Designing a minibinder against a Chloroflexota reverse transcriptase-like protein

A strand edge beside a pair of helices, with oily side chains scattered among charged ones, posed a mixed chemical problem: any partner had to replace the water it displaced with suitable contacts. This site belonged to a reverse transcriptase-like protein from a Chloroflexota bacterium, and the partner was a 64-residue minibinder. All structures and outcomes here were computed, and none was confirmed by experiment.

Target sequence: MIEITLVFEGGSRGNPGAGFGRYAIIKGNQRTVTHLEFGGTMTTPEAEYDTLITALETLVHQERASETALTIQGSSQLVVNQLKGIWRTREVRLRHRFDRVSDLLGQFRSVRLSRIPRERVTRLLKH

Starting binder: DDDDFDLVIRNTADGRLLFLLSPRDRDDGEAEPAALRVPVPRSDADAFREAARRLREAWRRRRR

Predicted complex (target, then binder):
Amino acid sequence: MIEITLVFEGGSRGNPGAGFGRYAIIKGNQRTVTHLEFGGTMTTPEAEYDTLITALETLVHQERASETALTIQGSSQLVVNQLKGIWRTREVRLRHRFDRVSDLLGQFRSVRLSRIPRERVTRLLKH
Amino acid sequence: DDDDFDLVIRNTADGRLLFLLSPRDRDDGEAEPAALRVPVPRSDADAFREAARRLREAWRRRRR
């Protein structure tokens, strides 16, 4: 069983504006942080979703997704609550992203999705 | 006033996904509070969406 923690955040410059994101892959004592620039104009929730999608696609291309217990942590109330089924995903642009995340999550042995305080996300994504 | 539950999704041996709401920081294996068990085909975005909808409805009914 492979155990991975994924921490993510996204944003846009101006909301809407140029989208960016960061995510960390944590395995045991190893932590890798990736920075993303999406270009184009997008809202902050769109950038948050696209960051998560990019990270999940990276992990699924690893040949052991079906043997991976994944913990996902983020501070985005909207994205995390939509994925938890607490909030509706009514906008088409977010709905498409929701659907893509849903497909990716189903490929892991198990997934735990948690919302954590923004300060903690910032610390985990330092460096 | 935060929702203190995690979403847990597990693949089962028969090719289904099990969706649960789990209290955060609880490690007791006690009766799963508000757990909704939705068997869905693996890697099926429509089934995931339906499970998320059912969890949403169940959560709404339980929050008073």

In the starting model, the binder's first strand paired with the target's strand around Val111 and Leu113, while its helix lay across target Phe98 and the loop around Ile86. Mutations were always made in the binder, on the running best.

The first variant put histidine in place of Arg53, a helix residue with no lasting target contact. The predicted effect on binding was neutral, and the starting design stayed. The histidine only grazed target Gly85 and Arg88, so little seemed to have been gained or lost.

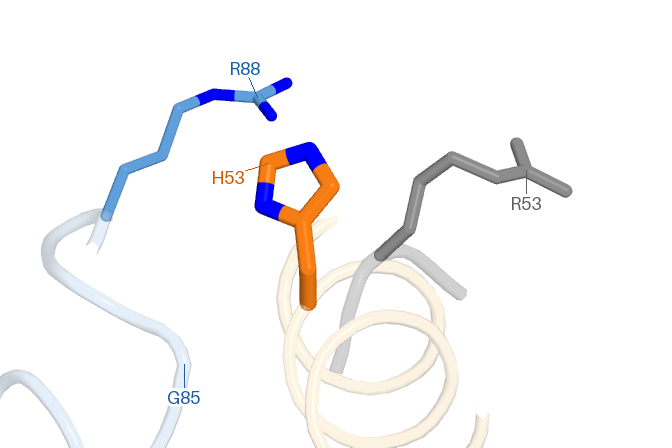
Histidine in place of Arg53 near target Gly85 and Arg88, with the old binder overlaid on the new pose; the old side chain is gray, the new one orange and target residues blue. Only one of the repeated predictions is pictured each time, with dashes for its possible hydrogen bonds; only those that persist from model to model count as bonds in the text.

Next came leucine in place of both Phe48 and Ala52. The phenylalanine had rested against target Phe98, Ser102 and Leu105, and the alanine had brushed Gly85 and Phe98. Relative to the running best, the pair made a poorer predicted binder, which could not be placed reliably on the target. Losing the aromatic ring or crowding position 52 might have been responsible.

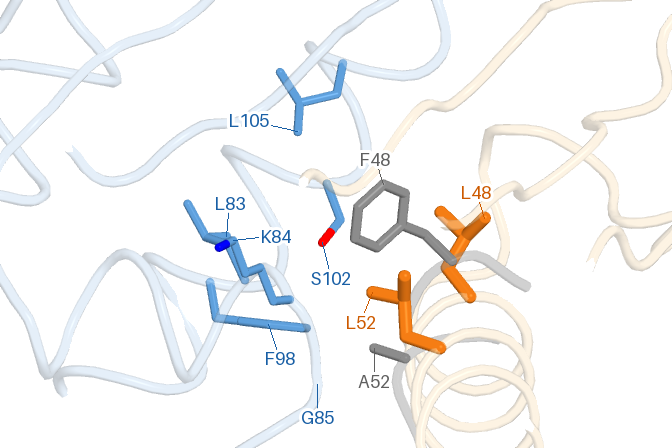
Leucine in place of Phe48 and Ala52, with target Gly85, Phe98, Ser102 and Leu105.

Glutamate in place of Leu21, which had no stable target contact, came with phenylalanine in place of Arg42, which had skimmed target Gly106. In this model, the mutations appeared to leave the binder better at binding, and both were carried forward. The pose shifted, Glu21 formed a salt bridge with target Arg112, and Phe42 settled against Gly106. Charge pairing and a flat ring over a glycine were both plausible gains, but could not be separated.

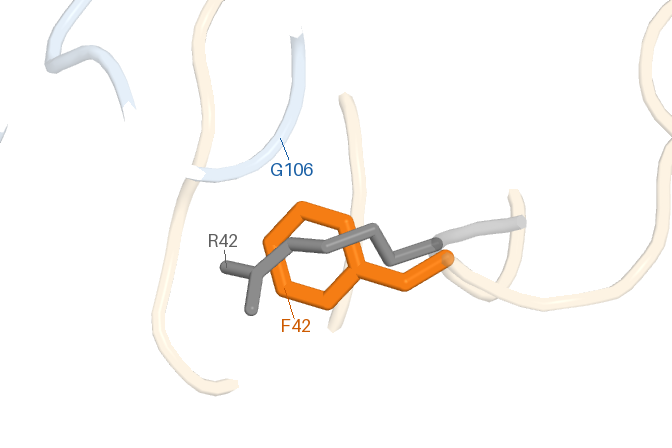
Phenylalanine in place of Arg42 near target Gly106, with the old binder overlaid on the new pose.

Leucine then went in place of Asp6, a strand residue that had made a salt bridge with target Arg112 and a hydrogen bond to Ser114. The binder was now predicted to hold the target far more loosely. Leucine still touched Ser114 but could form neither bond, suggesting that this spot needed the carboxylate's polar chemistry.

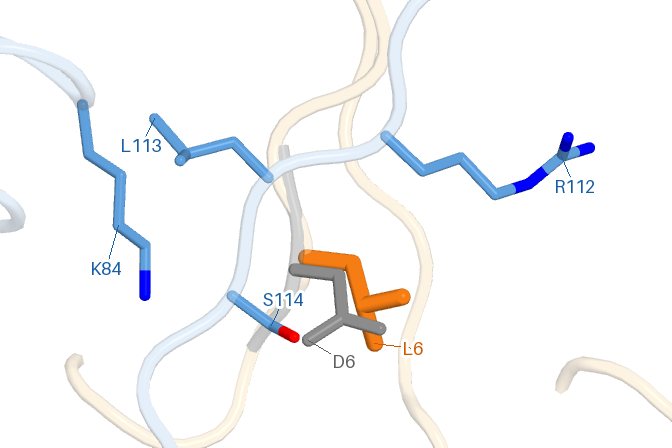
Leucine in place of Asp6, with target Arg112, Leu113 and Ser114.

Histidine in place of Phe5 altered a loop residue that had leaned on target Ile86 and bonded to Lys84 through its backbone. This variant was predicted to bind about as well and was not kept. The Ile86 contact disappeared, but the backbone hydrogen bond survived, which may have cushioned the change.

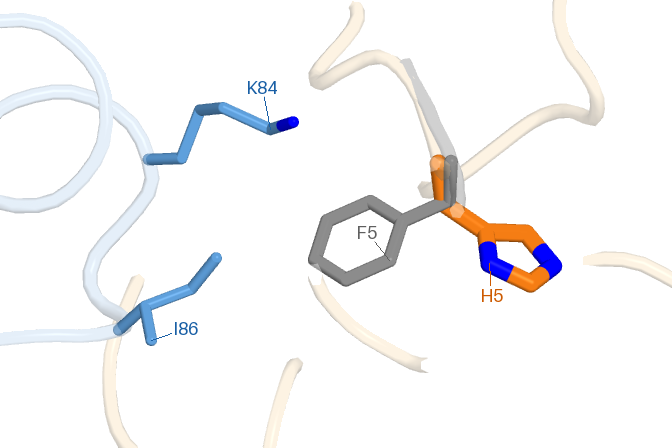
Histidine in place of Phe5, with target Lys84 and Ile86.

Leucine in place of Asn11 was combined with tyrosine in place of Ala45. The asparagine had hydrogen-bonded to the backbone of target Leu105, Phe108 and Arg109, and the alanine had sat against Phe98. The predicted effect was strongly negative, with no trustworthy pose. Leucine lacked asparagine's bonding amide, and tyrosine might not have fitted; either could have disrupted the interface.

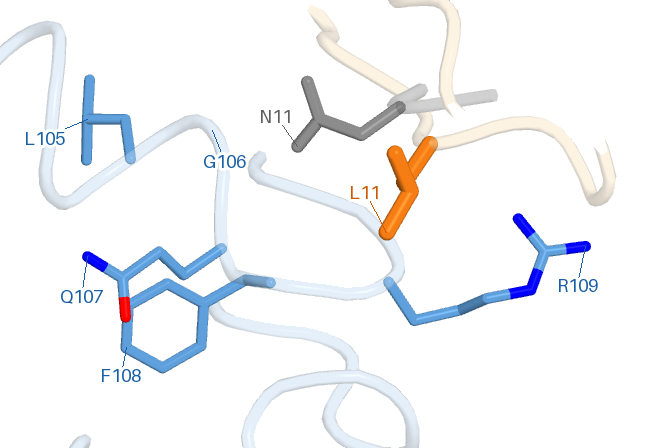
Leucine in place of Asn11, with target Leu105, Gly106, Phe108 and Arg109.

Glutamate in place of Arg49 reversed a positive charge that had stood close to target Arg95. This made a better predicted binder, which became the running best. Glu49 formed a salt bridge with Arg95, hydrogen-bonded to the backbone of target Thr89 and lay against Phe98. Turning repulsion into attraction was the likely reason.

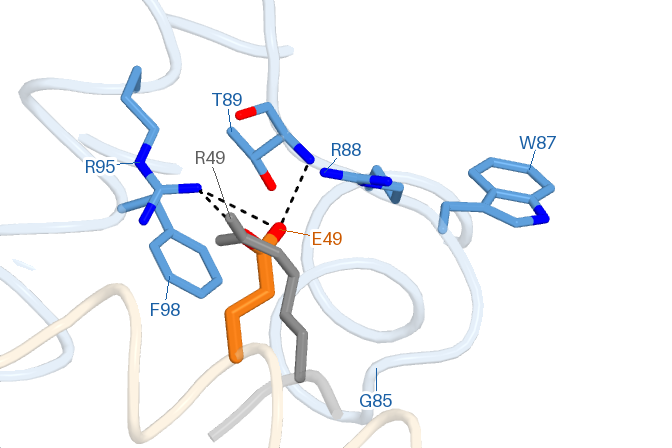
Glutamate in place of Arg49, with target Thr89, Arg95 and Phe98.

Valine in place of Ile9 came with leucine in place of Ser22. The isoleucine had nestled against target Leu105 and Val111, and the serine had made a backbone hydrogen bond with Arg112. In the model, the pair appeared to leave the binder worse at binding. Valine kept the backbone pairing with Val111 but lost the side-chain contacts, while Leu22 only grazed Arg112. The cost could not be assigned to either alone.

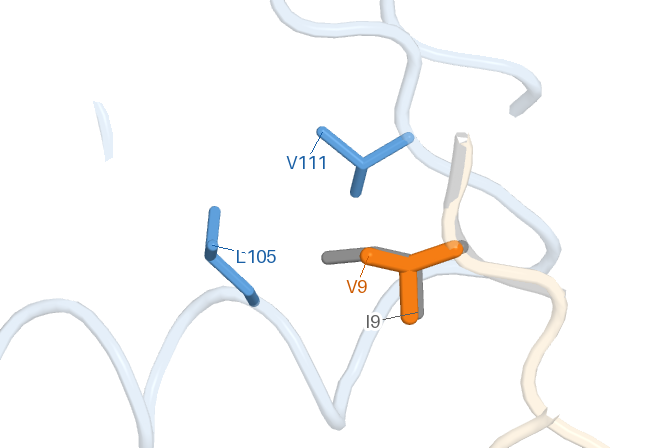
Valine in place of Ile9, with target Leu105 and Val111.

Isoleucine in place of Arg16, which had hydrogen-bonded to target Ser102, was tried with threonine in place of Ser22, the neighbor of target Arg112. Predicted binding became far looser. Neither new residue held a contact, and binder Arg26 drew near the like-charged Arg112. Ser22 had now been replaced in both this setback and the previous one, hinting that its loop was sensitive.

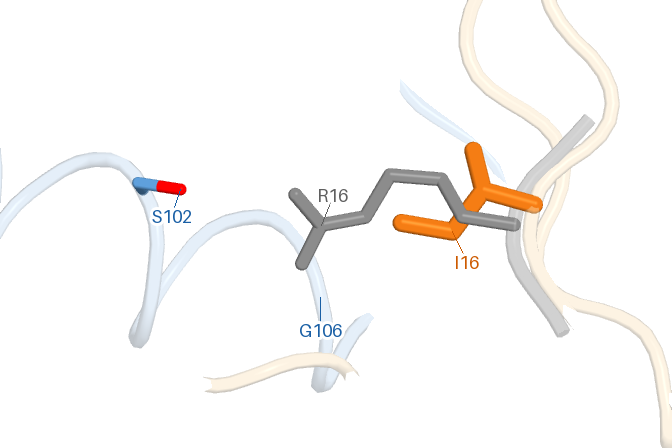
Isoleucine in place of Arg16, with target Ser102 and Gly106.

Leucine in place of Phe5 removed a ring that now touched target Lys84 and Ile86. The variant was expected to bind about as well, and the running best stood. As with histidine, the backbone bond to Lys84 remained, so the ring seemed dispensable in this setting.

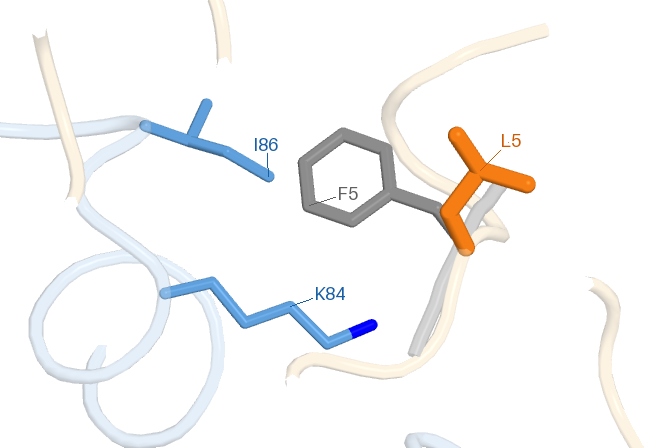
Leucine in place of Phe5, with target Lys84 and Ile86.

Proline in place of Arg16 was paired with glycine in place of Ala45. The arginine had bonded to target Ser102, and the alanine had touched Phe98 and Asp99. The computed effect was neutral, and neither was kept. Proline made no lasting contact, but the backbones of Gly45 and Phe42 gained hydrogen bonds to target Arg95 and Ser102, respectively. These may have compensated, or Arg16 may have mattered little.

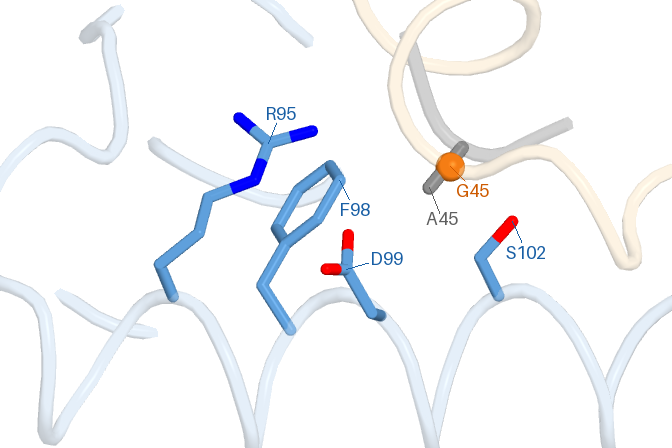
Glycine in place of Ala45, with target Arg95, Phe98, Asp99 and Ser102.

Glutamate in place of Arg53 reversed a charge that by now lay near target Arg88. Relative to the running best, this made a poorer predicted binder. Glu53 found no stable partner, and binder Ile9 lost touch with target Leu105. The local contacts did not explain the decline, but reversing a like charge was evidently no guarantee of a salt bridge.

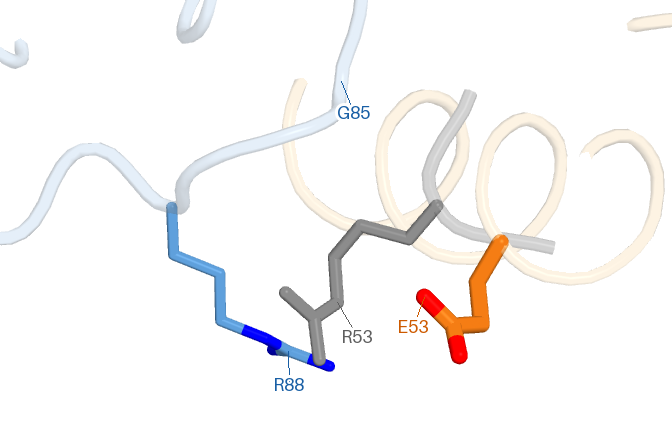
Glutamate in place of Arg53, with target Gly85 and Arg88.

Arginine in place of Val8, which had rested on target Arg112, came with aspartate in place of Glu49, the partner of target Thr89, Arg95 and Phe98. In this model, the binder appeared far worse at binding. Arg8 brought positive charge against Arg112, and the shorter Asp49 kept the salt bridge but no longer reached Thr89 or Phe98. Repulsion and lost reach could both have contributed.

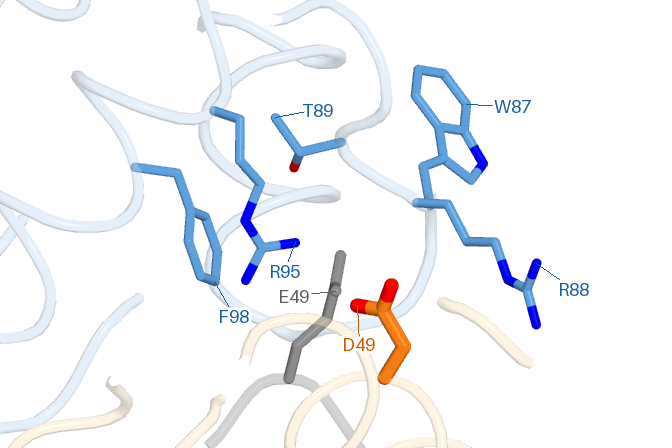
Aspartate in place of Glu49, with target Thr89, Arg95 and Phe98.

Histidine in place of Arg24, a like charge near target Arg112, accompanied leucine in place of Phe48, which had lain against target Phe98. The predicted hold on the target was far looser. His24 made no stable contact, Leu48 merely brushed Ser102, and binder Ile9 lost its side-chain contacts. Both variants carrying Leu48 had fared badly, pointing to a need for the ring, although neither isolated it.

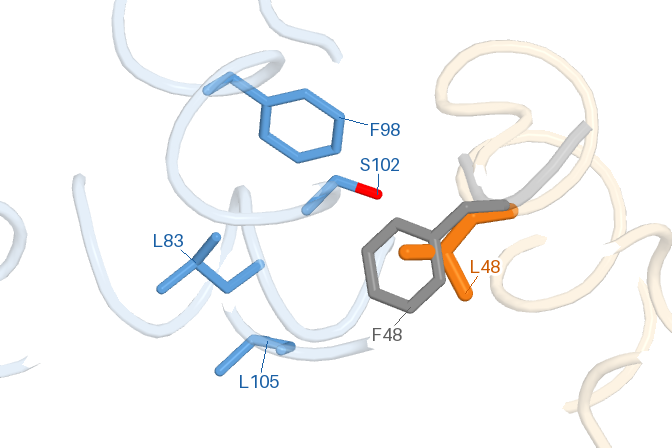
Leucine in place of Phe48, with target Phe98, Ser102 and Leu105.

Glutamate in place of Ile9 introduced a charge where the side chain had met target Leu105 and Val111. The variant was predicted to bind far worse, and its position on the target became uncertain. Burying a carboxylate among these oily residues probably cost too much.

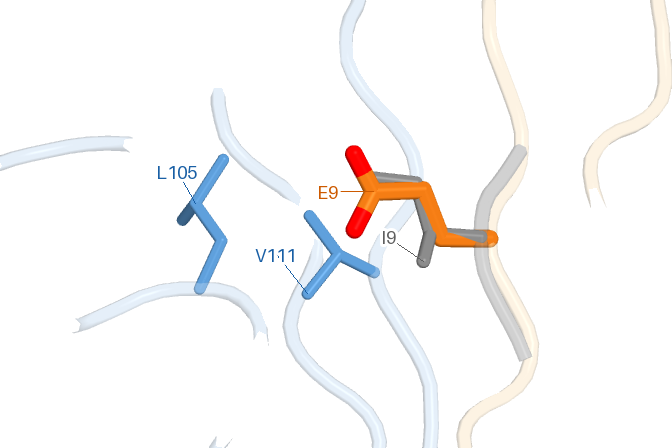
Glutamate in place of Ile9, with target Leu105 and Val111.

Valine in place of Ile9, again beside target Leu105 and Val111, was combined with glutamate in place of Arg10, which had grazed target Arg109 and Ser110. The predicted effect was positive, and both were carried forward. Val9 kept only its backbone pairing, Glu10 remained in glancing contact, and binder Phe48 gained contact with Leu105. A negative charge near Arg109 might have helped, though no salt bridge appeared. Valine was at least tolerable, which cast more suspicion on Leu22 in the earlier pairing.

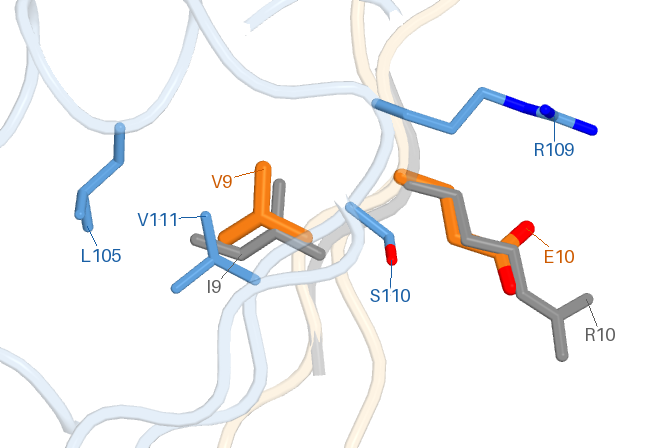
Valine in place of Ile9 and glutamate in place of Arg10, with target Leu105, Arg109, Ser110 and Val111.

Histidine then went in place of both Phe5, which had touched target Lys84 and Ile86, and Arg53, which now rested against target Gly85 and Arg88. This made a poorer predicted binder than the running best. His5 kept only its backbone bond and His53 only the Arg88 contact, though binder Glu50 gained a salt bridge to Arg88. Each mutation had been neutral alone in earlier designs, so small losses may have added up, or the context had changed.

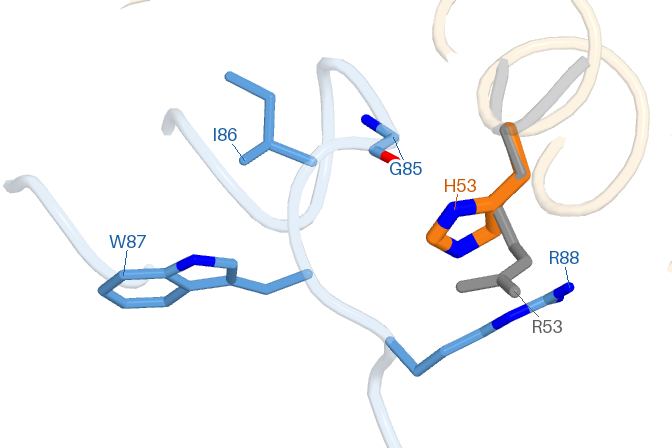
Histidine in place of Arg53, with target Gly85, Ile86 and Arg88.

The best design overall therefore carried Val9, Glu10, Glu21, Phe42 and Glu49. It was predicted to bind far better than the start, with a confidently modelled interface.

Final binder: DDDDFDLVVENTADGRLLFLESPRDRDDGEAEPAALRVPVPFSDADAFEEAARRLREAWRRRRR

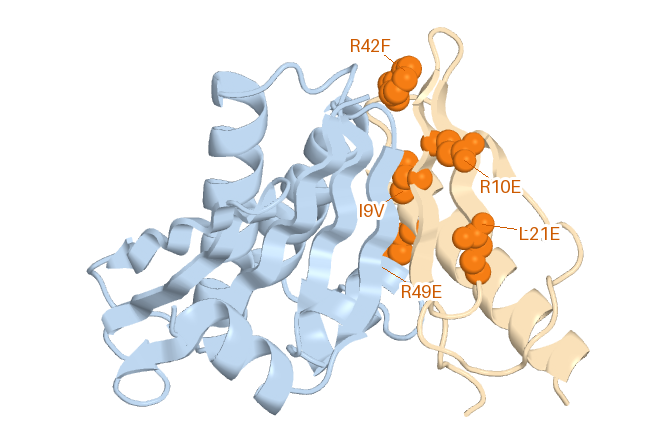
The final complex, with the target pale blue, the binder pale orange and side chains that differ from the start as orange spheres.

The predictions favored a binder whose first strand paired with target Arg109, Val111 and Leu113, with a nonpolar branched side chain at position 9 and, less certainly, asparagine at 11 to bond to the target's backbone. On the binder's helix, they appeared to favor an aromatic ring at 48 against target Phe98 and Leu105. They also favored acids able to reach the target's arginines: most clearly Asp6 at Arg112 and Glu49 at Arg95, with Glu21 and Glu10 supported only in combinations. Position 5 was comparatively forgiving. The changes to avoid were a charge at 9, a greasy residue at 6 and an acid at 53, and probably also added positive charge beside target Arg112 or a replacement for the binder's Ser22.